# Fitting a minibinder to a Ferrithrix regulatory protein

A surface that mixes oily and charged side chains poses a problem: a partner must cover the hydrocarbon without stranding the charges away from water. Such a site lies on the C-terminal portion of a transcriptional regulatory protein from Ferrithrix thermotolerans DSM 19514, approached here by a helical minibinder of 89 residues.

Target: MNAAVATMTSAGNGPHRVDTEVLRAQDTELDLGARLLCVGARCMPLPAKEFELLFVLLAHAGQVVHREQLLAAGWTNPREVGKALEVYIPRLREKIETDPHHPTHIRTVCGIGYIFDREALGWAS

Starting binder: DEIRISYKEFLAAVFDFMFPLLMRIEAAKEELKKKGKKTKELDELAEDMYRSKARLLQEGRSFKSSEELRAALEAFIASQQKAFEAIKQ

Folding the sequences together gives this model.
């Protein structure tokens, strides 16, 4: 059994419940089954690539995610992988940030990658 | 009894498996470049892995049980490891 399968053996949940699994940070929620992004009260579906990118960012909220790890999230053309972040990070910011030019959720960590801040401000919806 | 996984765990396992393997492919490509050798086979391996992952994640949205998720995940991992090892030969 390889390491990935061994990691899976620690999950002892009952029947699979896709619609109850959500990743959250700040006012942002990602419903994993529906691929639905909610920012406060506003919800919208995400295309596959935006979903995968945001999943990795939220799964590591508060930690810097290296750009190589984000690129591994799932582009189908290795030559296009380097351009993917220049396209998809701005698209996520347009959907999540009040002002994409002054992001408070998805920040660039120059020379390294990106972070979804775990900020504890807590917004009432 | 059977090992059960959630959809969140399924997604995490896919990405956790892919990242180290792609990093190994990138390291191998850098070694070939240092020797002035072509990286075409490794480029194609990475491309095939991305396509296989995309297919798996799309199919995973349709699975209704932990057993389906686990079986698909295990098959994916085995196939990608086999393809990677074949290139090393």
């Amino acid at each position: 059994m390889n390491a990935a399968v061994a990691t899976m053996t620690s999950a002892g949940n009952g029947p699979h419940r896709v619609d109850t699994e959500v990743l959250r940070a700040q006012d942002t929620e990602l419903d994993l089954g529906a691929r639905l992004l909610c920012v406060g009260a506003r919800c919208m579906p995400l295309p596959a690539k935006e979903f995968e990118l945001l999943f990795v960012l939220l799964a590591h909220a508060g930690q810097v995610v290296h750009r190589e790890q984000l690129l591994a999230a799932g582009w189908t053309n290795p030559r296009e992988v380097g351009k993917a972040l220049e396209v998809y990070i701005p698209r996520l910011r347009e959907k999540i940030e009040t002002d994409p030019h002054h992001p408070t959720h998805i920040r660039t960590v120059c020379g390294i990658g990106y972070i979804f801040d775990r900020e504890a401000l807590g917004w009432a919806s | 009894d059977e090992i059960r996984i959630s959809y969140k765990e399924f997604l995490a396992a896919v990405f956790d498996f892919m990242f180290p393997l792609l990093m190994r492919i990138e390291a191998a490509k850098e070694e070939l470049k240092k020797k002035g050798k072509k990286t075409k086979e490794l480029d194609e391996l990475a491309e095939d892995m991305y396509r296989s992952k995309a297919r798996l994640l799309q199919e995973g949205r349709s699975f209704k049980s932990s057993e389906e998720l686990r079986a698909a995940l295990e098959a994916f991992i085995a196939s990608q490891q086999k393809a990677f090892e074949a290139i090393k030969q």

All structures are computed rather than measured, as are the binding changes, which follow a structure prediction model's score for each variant's interface.

At the outset, the binder's first helix runs from the target's Glu21 and Leu32, across Phe55, to Ala72, while its second passes Trp75 and Glu52. A script chooses the swaps, all in the binder, and each trial is compared with the working design, the best so far.

## Trial 1. Position 50

The swap p.Tyr50Arg is inferior by the score. The binder's Tyr50, on the second helix, rests against the target's Trp75, Thr76 and Pro78. With arginine, the model cannot place the binder reliably. A flexible, charged side chain probably suits this largely nonpolar loop poorly.

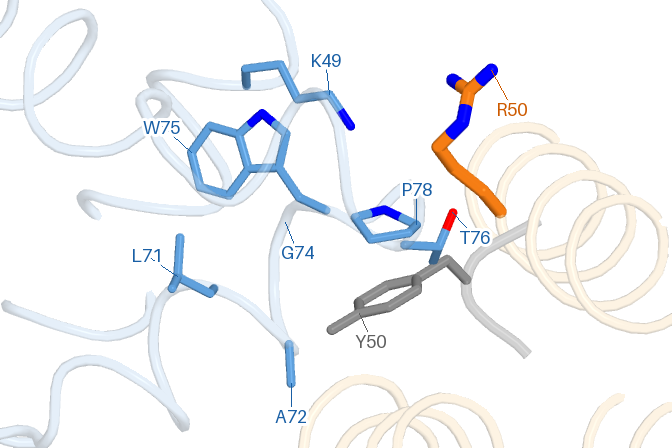
The binder's p.Tyr50Arg near the target's Trp75, Thr76 and Pro78, with the old side chain gray, the new one orange and target residues blue. The close-ups each come from a single predicted structure, whose polar contacts are dashed; the text follows the consensus of the predictions, so the two can differ.

## Trial 2. Position 53

With p.Lys53Leu, the design is far inferior by the score. The binder's Lys53 forms a salt bridge with the target's Glu52 and a hydrogen bond to the backbone of Ala73. Leucine's side chain can make neither, which probably explains why the variant finds no dependable binding position.

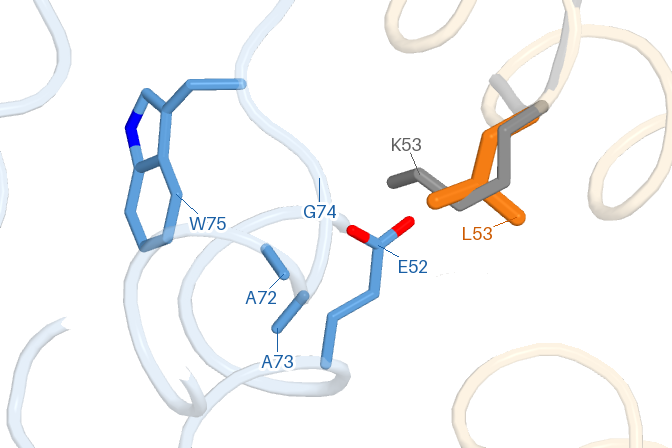
The binder's p.Lys53Leu, overlaid on the earlier pose, beside the target's Glu52 and Ala73.

## Trial 3. Positions 15 and 69

Together, p.Phe15Val and p.Leu69His give an inferior result. The binder's Phe15 reaches from the first helix to the target's Glu52, Phe55, Val56 and Ala73, whereas its Leu69, on the third helix, has no lasting contact. The variant's placement is uncertain. Valine may be too short for this patch, although the histidine could also contribute.

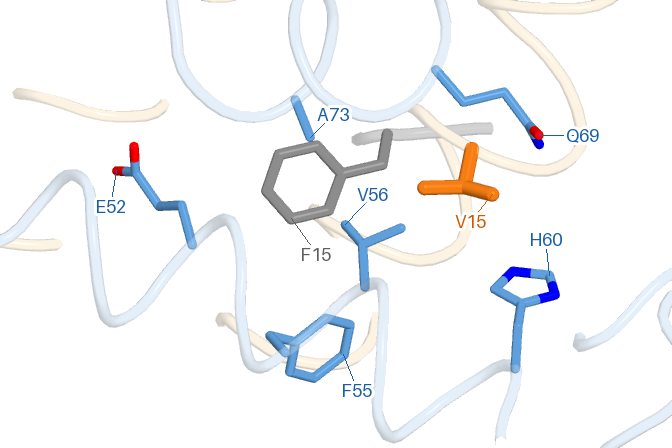
The binder's p.Phe15Val near the target's Glu52, Phe55, Val56 and Ala73.

## Trial 4. Positions 7 and 69

The pair p.Tyr7Trp and p.Leu69Lys is inferior by the score. The binder's Tyr7 lies against the target's Leu32 and hydrogen-bonds through its backbone to Glu21. Tryptophan might crowd this spot, or lysine might unsettle the binder's third helix; with no trustworthy pose, neither can be singled out.

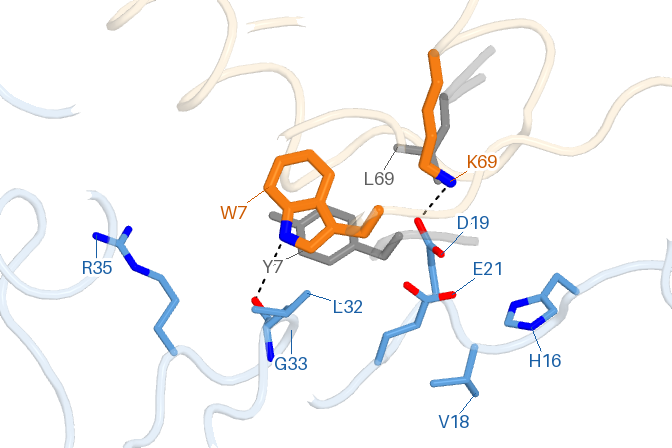
The binder's p.Tyr7Trp and p.Leu69Lys, shown with the target's Glu21 and Leu32.

## Trial 5. Position 15

On its own, p.Phe15Leu proves far inferior, and the model no longer settles on a pose. Leucine is hydrophobic, like the binder's Phe15, but lacks its broad, flat ring. Alongside the valine result, this suggests that the patch around the target's Phe55 and Val56 calls for shape and reach as well as oiliness.

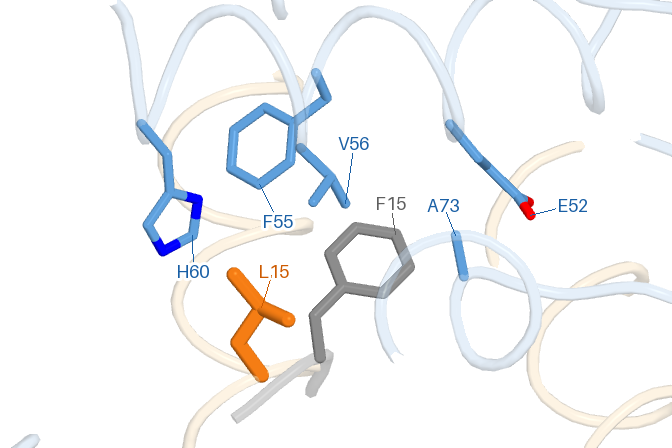
The binder's p.Phe15Leu, overlaid on the earlier pose, near the target's Phe55, Val56 and Ala73.

## Trial 6. Positions 10, 18, 23 and 57

Combining p.Phe10Ile, p.Met18Gln, p.Met23Leu and p.Leu57Gln is far inferior by the score. Of these binder residues, only Met23 makes firm contact, with the target's Glu68. Met18 grazes the target's Ala72, and Leu57 its Arg35 and Glu52. The glutamines make the interface margin more polar, but such sparse contacts do not explain why the placement becomes unreliable.

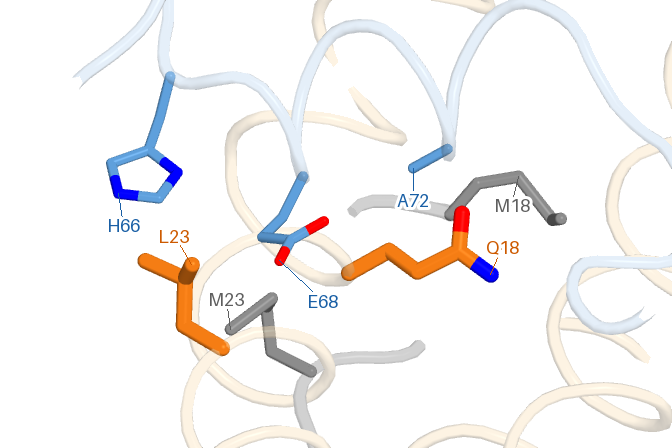
The binder's p.Met23Leu and p.Met18Gln near the target's Glu68 and Ala72.

## Trial 7. Positions 4, 7, 11 and 17

The set p.Arg4Glu, p.Tyr7Phe, p.Leu11Phe and p.Phe17Trp scores as far inferior. The binder's Leu11 nestles among the target's Leu32, Phe51 and Phe55, where a ring may be too bulky. However, the binder also reverses a charge beside the target's Asn13 and Gly14, loses the Tyr7 hydroxyl and enlarges the noncontacting Phe17. No clear pose emerges to separate these effects.

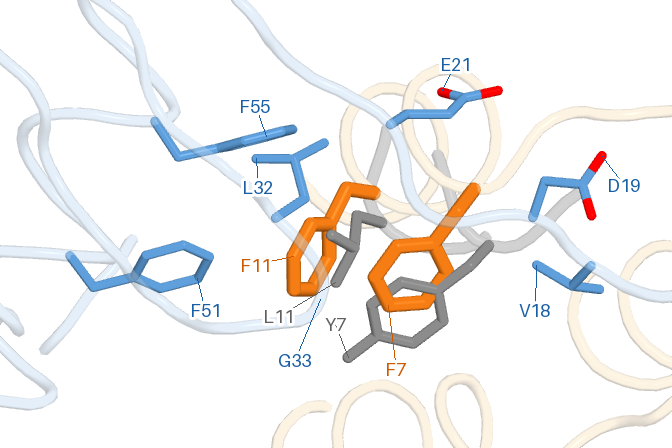
The binder's p.Tyr7Phe and p.Leu11Phe near the target's Leu32, Phe51 and Phe55.

## Trial 8. Positions 19 and 47

A variant with p.Phe19Leu and p.Glu47Ala is far inferior by the score. The binder's Phe19 covers the target's Glu68 and Gln69, while its Glu47 only brushes Thr76 and Pro78. Both side chains shrink, a negative charge disappears, and the docking becomes uncertain. The contacts do not reveal which change matters.

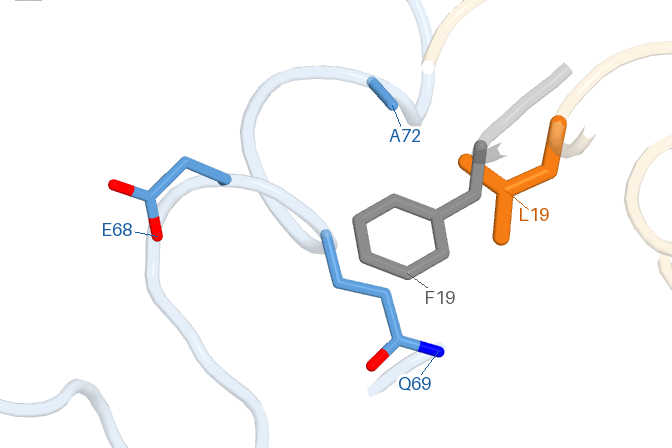
The binder's p.Phe19Leu, overlaid on the earlier pose, near the target's Glu68, Gln69 and Ala72.

## Trial 9. Positions 5, 7, 13 and 50

The swaps p.Ile5Met, p.Tyr7Leu, p.Ala13Gly and p.Tyr50Ile yield a far inferior design. The binder gives up rings beside the target's Leu32 and Trp75, and gains a glycine that could loosen its first helix. Its Ile5 and Ala13 have no stable target contact. The model cannot position this variant with assurance, and the cause remains open.

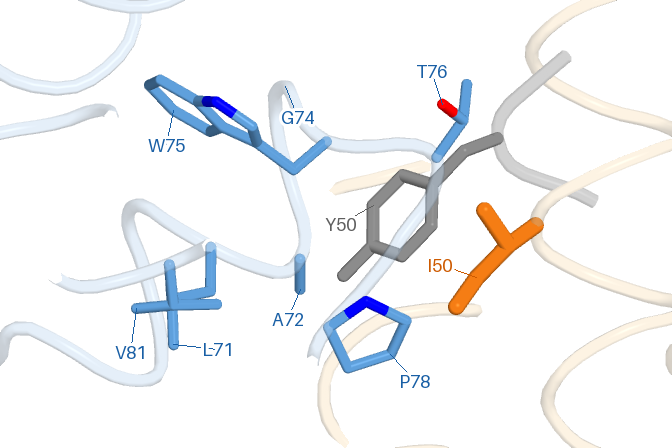
The binder's p.Tyr50Ile near the target's Trp75, Thr76 and Pro78.

## Trial 10. Position 22

The swap p.Leu22Tyr is far superior by the score. On the binder's first helix, Leu22 touches only the target's Ala72; tyrosine extends to Leu71, Trp75 and Val81 as well, and the pose shifts. The larger ring appears to fill a hydrophobic recess beyond leucine's reach. This variant becomes the working design.

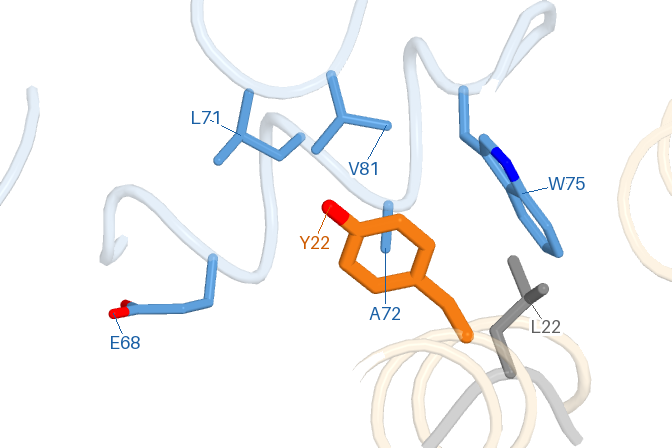
The binder's p.Leu22Tyr among the target's Leu71, Ala72, Trp75 and Val81.

## Trial 11. Positions 6 and 46

Adding p.Ser6Gln and p.Ala46Arg makes the design far inferior. The binder's Ser6 hydrogen-bonds to the target's Glu21, which glutamine only skims. Its Ala46 sits against the target's Trp75, whereas arginine merely grazes Thr76. The binder's Lys8 and Tyr22 also lose the target's Leu32 and Leu71, respectively. Both sites may need short side chains, though neither is tested alone.

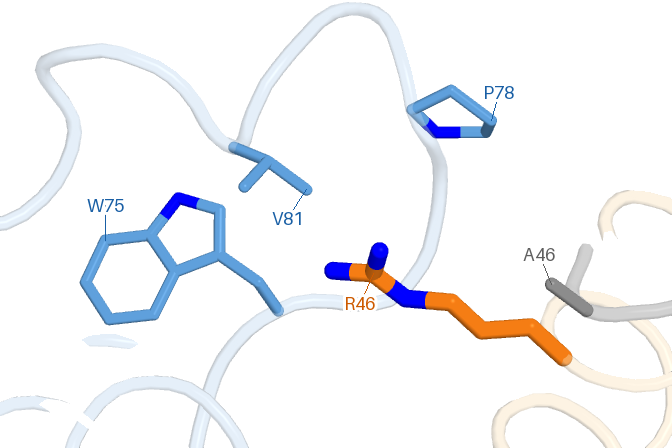
The binder's p.Ala46Arg near the target's Trp75, Pro78 and Val81.

## Trial 12. Positions 12 and 50

By the score, p.Ala12Leu with p.Tyr50Ile is superior. The binder's Leu12 presses on the target's Phe55, which alanine scarcely reaches. Its Ile50 keeps contact with the target's Trp75 and Thr76 but forfeits the hydrogen bond that tyrosine makes to Glu52 in the shifted pose. The binder's Tyr7 also gains the target's Val18, and its Lys8 gains Phe55. Added nonpolar contact plausibly outweighs the lost bond, and both swaps join the working design.

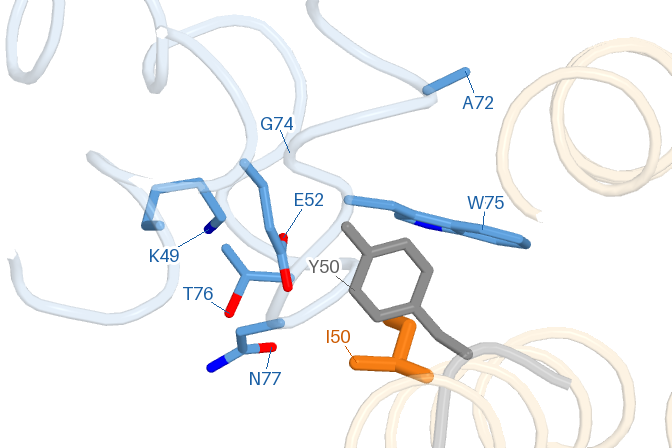
The binder's p.Tyr50Ile near the target's Glu52, Trp75 and Thr76.

## Trial 13. Positions 7 and 54

With p.Tyr7Leu and p.Ala54Asp, the score is essentially unchanged. The binder's Leu7 retains the target's Leu32 but loses Val18 and the backbone bond to Glu21. Its new Asp54 pairs with the target's Lys49, yet lies near the like-charged Glu52. Among hydrogen bonds involving backbone, the binder's Leu57 gains one to the target's Arg35, while its Lys53 and Arg61 lose theirs to Ala73 and Gly33. Gains and losses seem to cancel, and neither swap is kept.

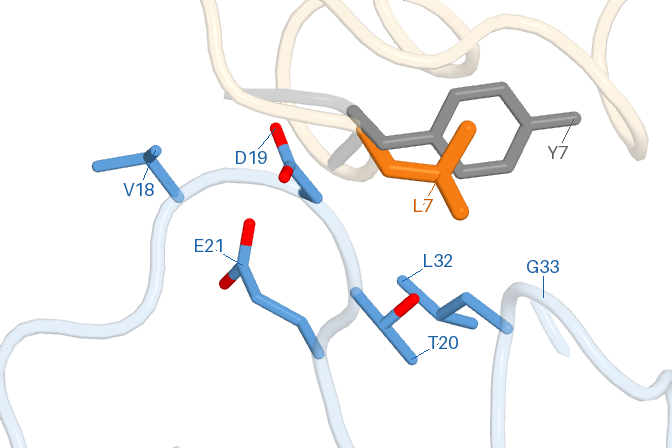
The binder's p.Tyr7Leu near the target's Val18, Glu21 and Leu32.

## Trial 14. Positions 22 and 26

The pairing of p.Tyr22His and p.Glu26Pro is far inferior by the score. The binder's His22 touches the target's Ala72 and Thr76, abandoning Leu71, Trp75 and Val81. Proline loses Glu26's faint contacts and may bend the binder's helix. The pose moves, and the binder's Tyr7, Lys8 and Met18 each shed a contact. A smaller, more polar ring probably fills the recess poorly, but proline may share the blame.

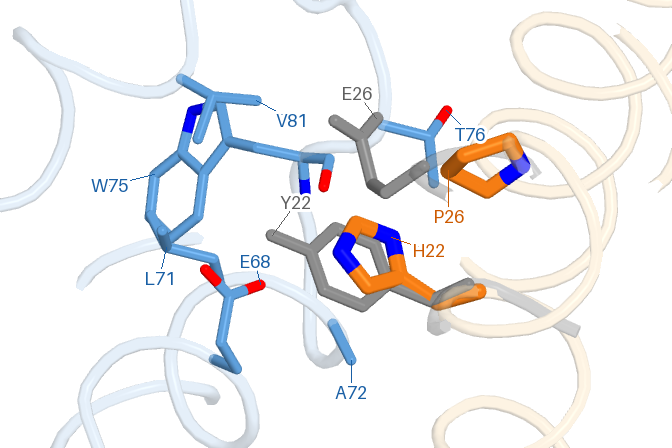
The binder's p.Tyr22His and p.Glu26Pro near the target's Ala72, Trp75, Thr76 and Val81.

## Trial 15. Positions 7, 8, 47 and 57

Introducing p.Tyr7Trp, p.Lys8Tyr, p.Glu47Trp and p.Leu57Glu gives a far inferior result. In the working design, the binder's Lys8 lies along the target's Leu23, Leu32 and Phe55, and its Glu47 forms a salt bridge with Arg79. The swaps add bulk near Leu32, remove that bridge and put an acid near the target's Glu52. Any of these could explain the absence of a credible pose.

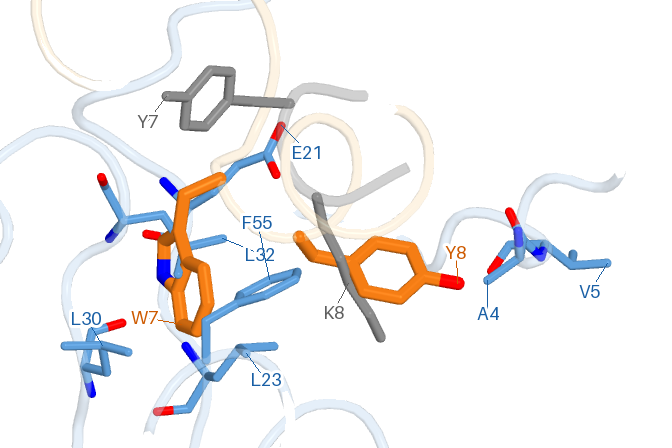
The binder's p.Lys8Tyr and p.Tyr7Trp, overlaid on the earlier pose, near the target's Glu21, Leu23, Leu32 and Phe55.

## Trial 16. Positions 9, 18, 19 and 64

The group p.Glu9Asp, p.Met18Ile, p.Phe19Leu and p.Lys64Trp is far inferior by the score. The binder's Met18 reaches the target's Trp75, but isoleucine only brushes Ala72. As the pose shifts, the binder's Leu19 keeps just a light touch on the target's Glu68, Gln69 and Ala72. Its Asp9 and Trp64 make no lasting contact. Losing methionine's long, flexible reach may matter, although that swap is not isolated.

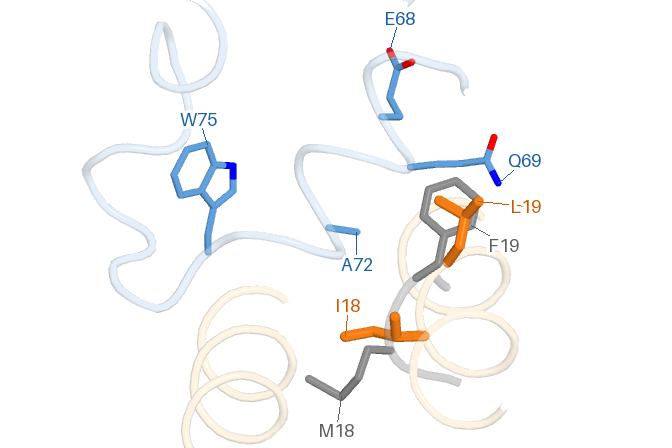
The binder's p.Phe19Leu and p.Met18Ile near the target's Glu68, Gln69, Ala72 and Trp75.

## Trial 17. Positions 19, 21, 25 and 65

The combination of p.Phe19Leu, p.Leu21Val, p.Ile25Val and p.Ser65Thr is superior by the score. Here the binder's Leu19 preserves full contact with the target's Glu68, Gln69 and Ala72, so leucine's fit seems to depend on its surroundings. The binder's Val21 newly meets the target's Trp75, Val25 stays against it, and Thr65 loses serine's faint touch on His16.

The binder's Ile50 also gains the target's Pro78, and its Lys53 bonds to the Trp75 backbone, although its Tyr7 loses Val18. Smaller side chains may let the helices settle around the tryptophan. All four swaps enter the working design.

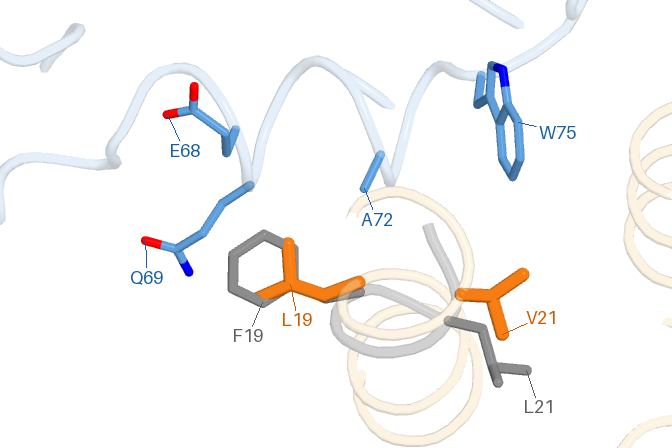
The binder's p.Phe19Leu and p.Leu21Val near the target's Glu68, Gln69, Ala72 and Trp75.

## The resulting design

The best design overall comes from trial 17 and is far superior to the start by the score, with a confidently predicted interface. It carries p.Ala12Leu, p.Phe19Leu, p.Leu21Val, p.Leu22Tyr, p.Ile25Val, p.Tyr50Ile and p.Ser65Thr.

Final binder: DEIRISYKEFLLAVFDFMLPVYMRVEAAKEELKKKGKKTKELDELAEDMIRSKARLLQEGRSFKTSEELRAALEAFIASQQKAFEAIKQ

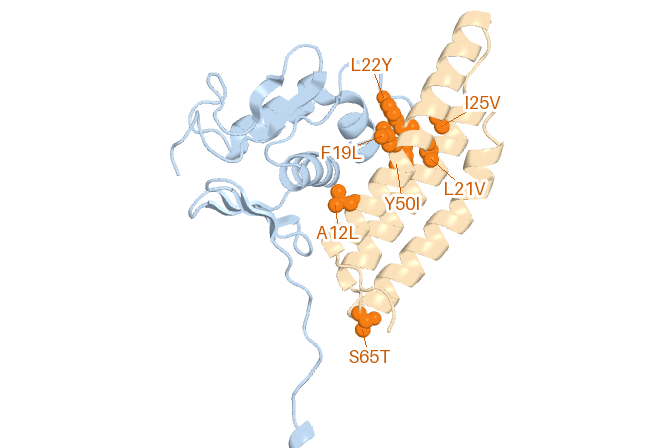
The whole final complex, with the target pale blue, the binder pale orange and side chains that differ from the start as orange spheres.

## What this target wants from a binder

The predictions favor two aromatic anchors on the binder's first helix: Phe15 against the target's Phe55 and Val56, and Tyr22 against its Leu71, Ala72 and Trp75. Leucine is markedly inferior at either position. Nonpolar side chains complete the modelled fit, with the binder's Leu11 and Leu12 on the target's Phe55, and its Met18, Val21, Val25, Ala46 and Ile50 around Trp75. Binder position 19 can take phenylalanine or, in a suitable setting, leucine.

Among polar groups, the clearest preference is for the binder's Lys53, which engages the target's Glu52 and nearby backbone. The modelled interface also joins the binder's Ser6 and the backbone at positions 7 and 8 to the target's Glu21, and the binder's Glu47 to Arg79, though these links are not tested singly.

The predictions argue against shrinking either anchor, making binder position 53 nonpolar or placing arginine at 50. More tentatively, since the evidence comes from combined swaps, they disfavor long side chains at 6 and 46, added bulk at 7, 8 and 11, and glycine or proline within the first helix.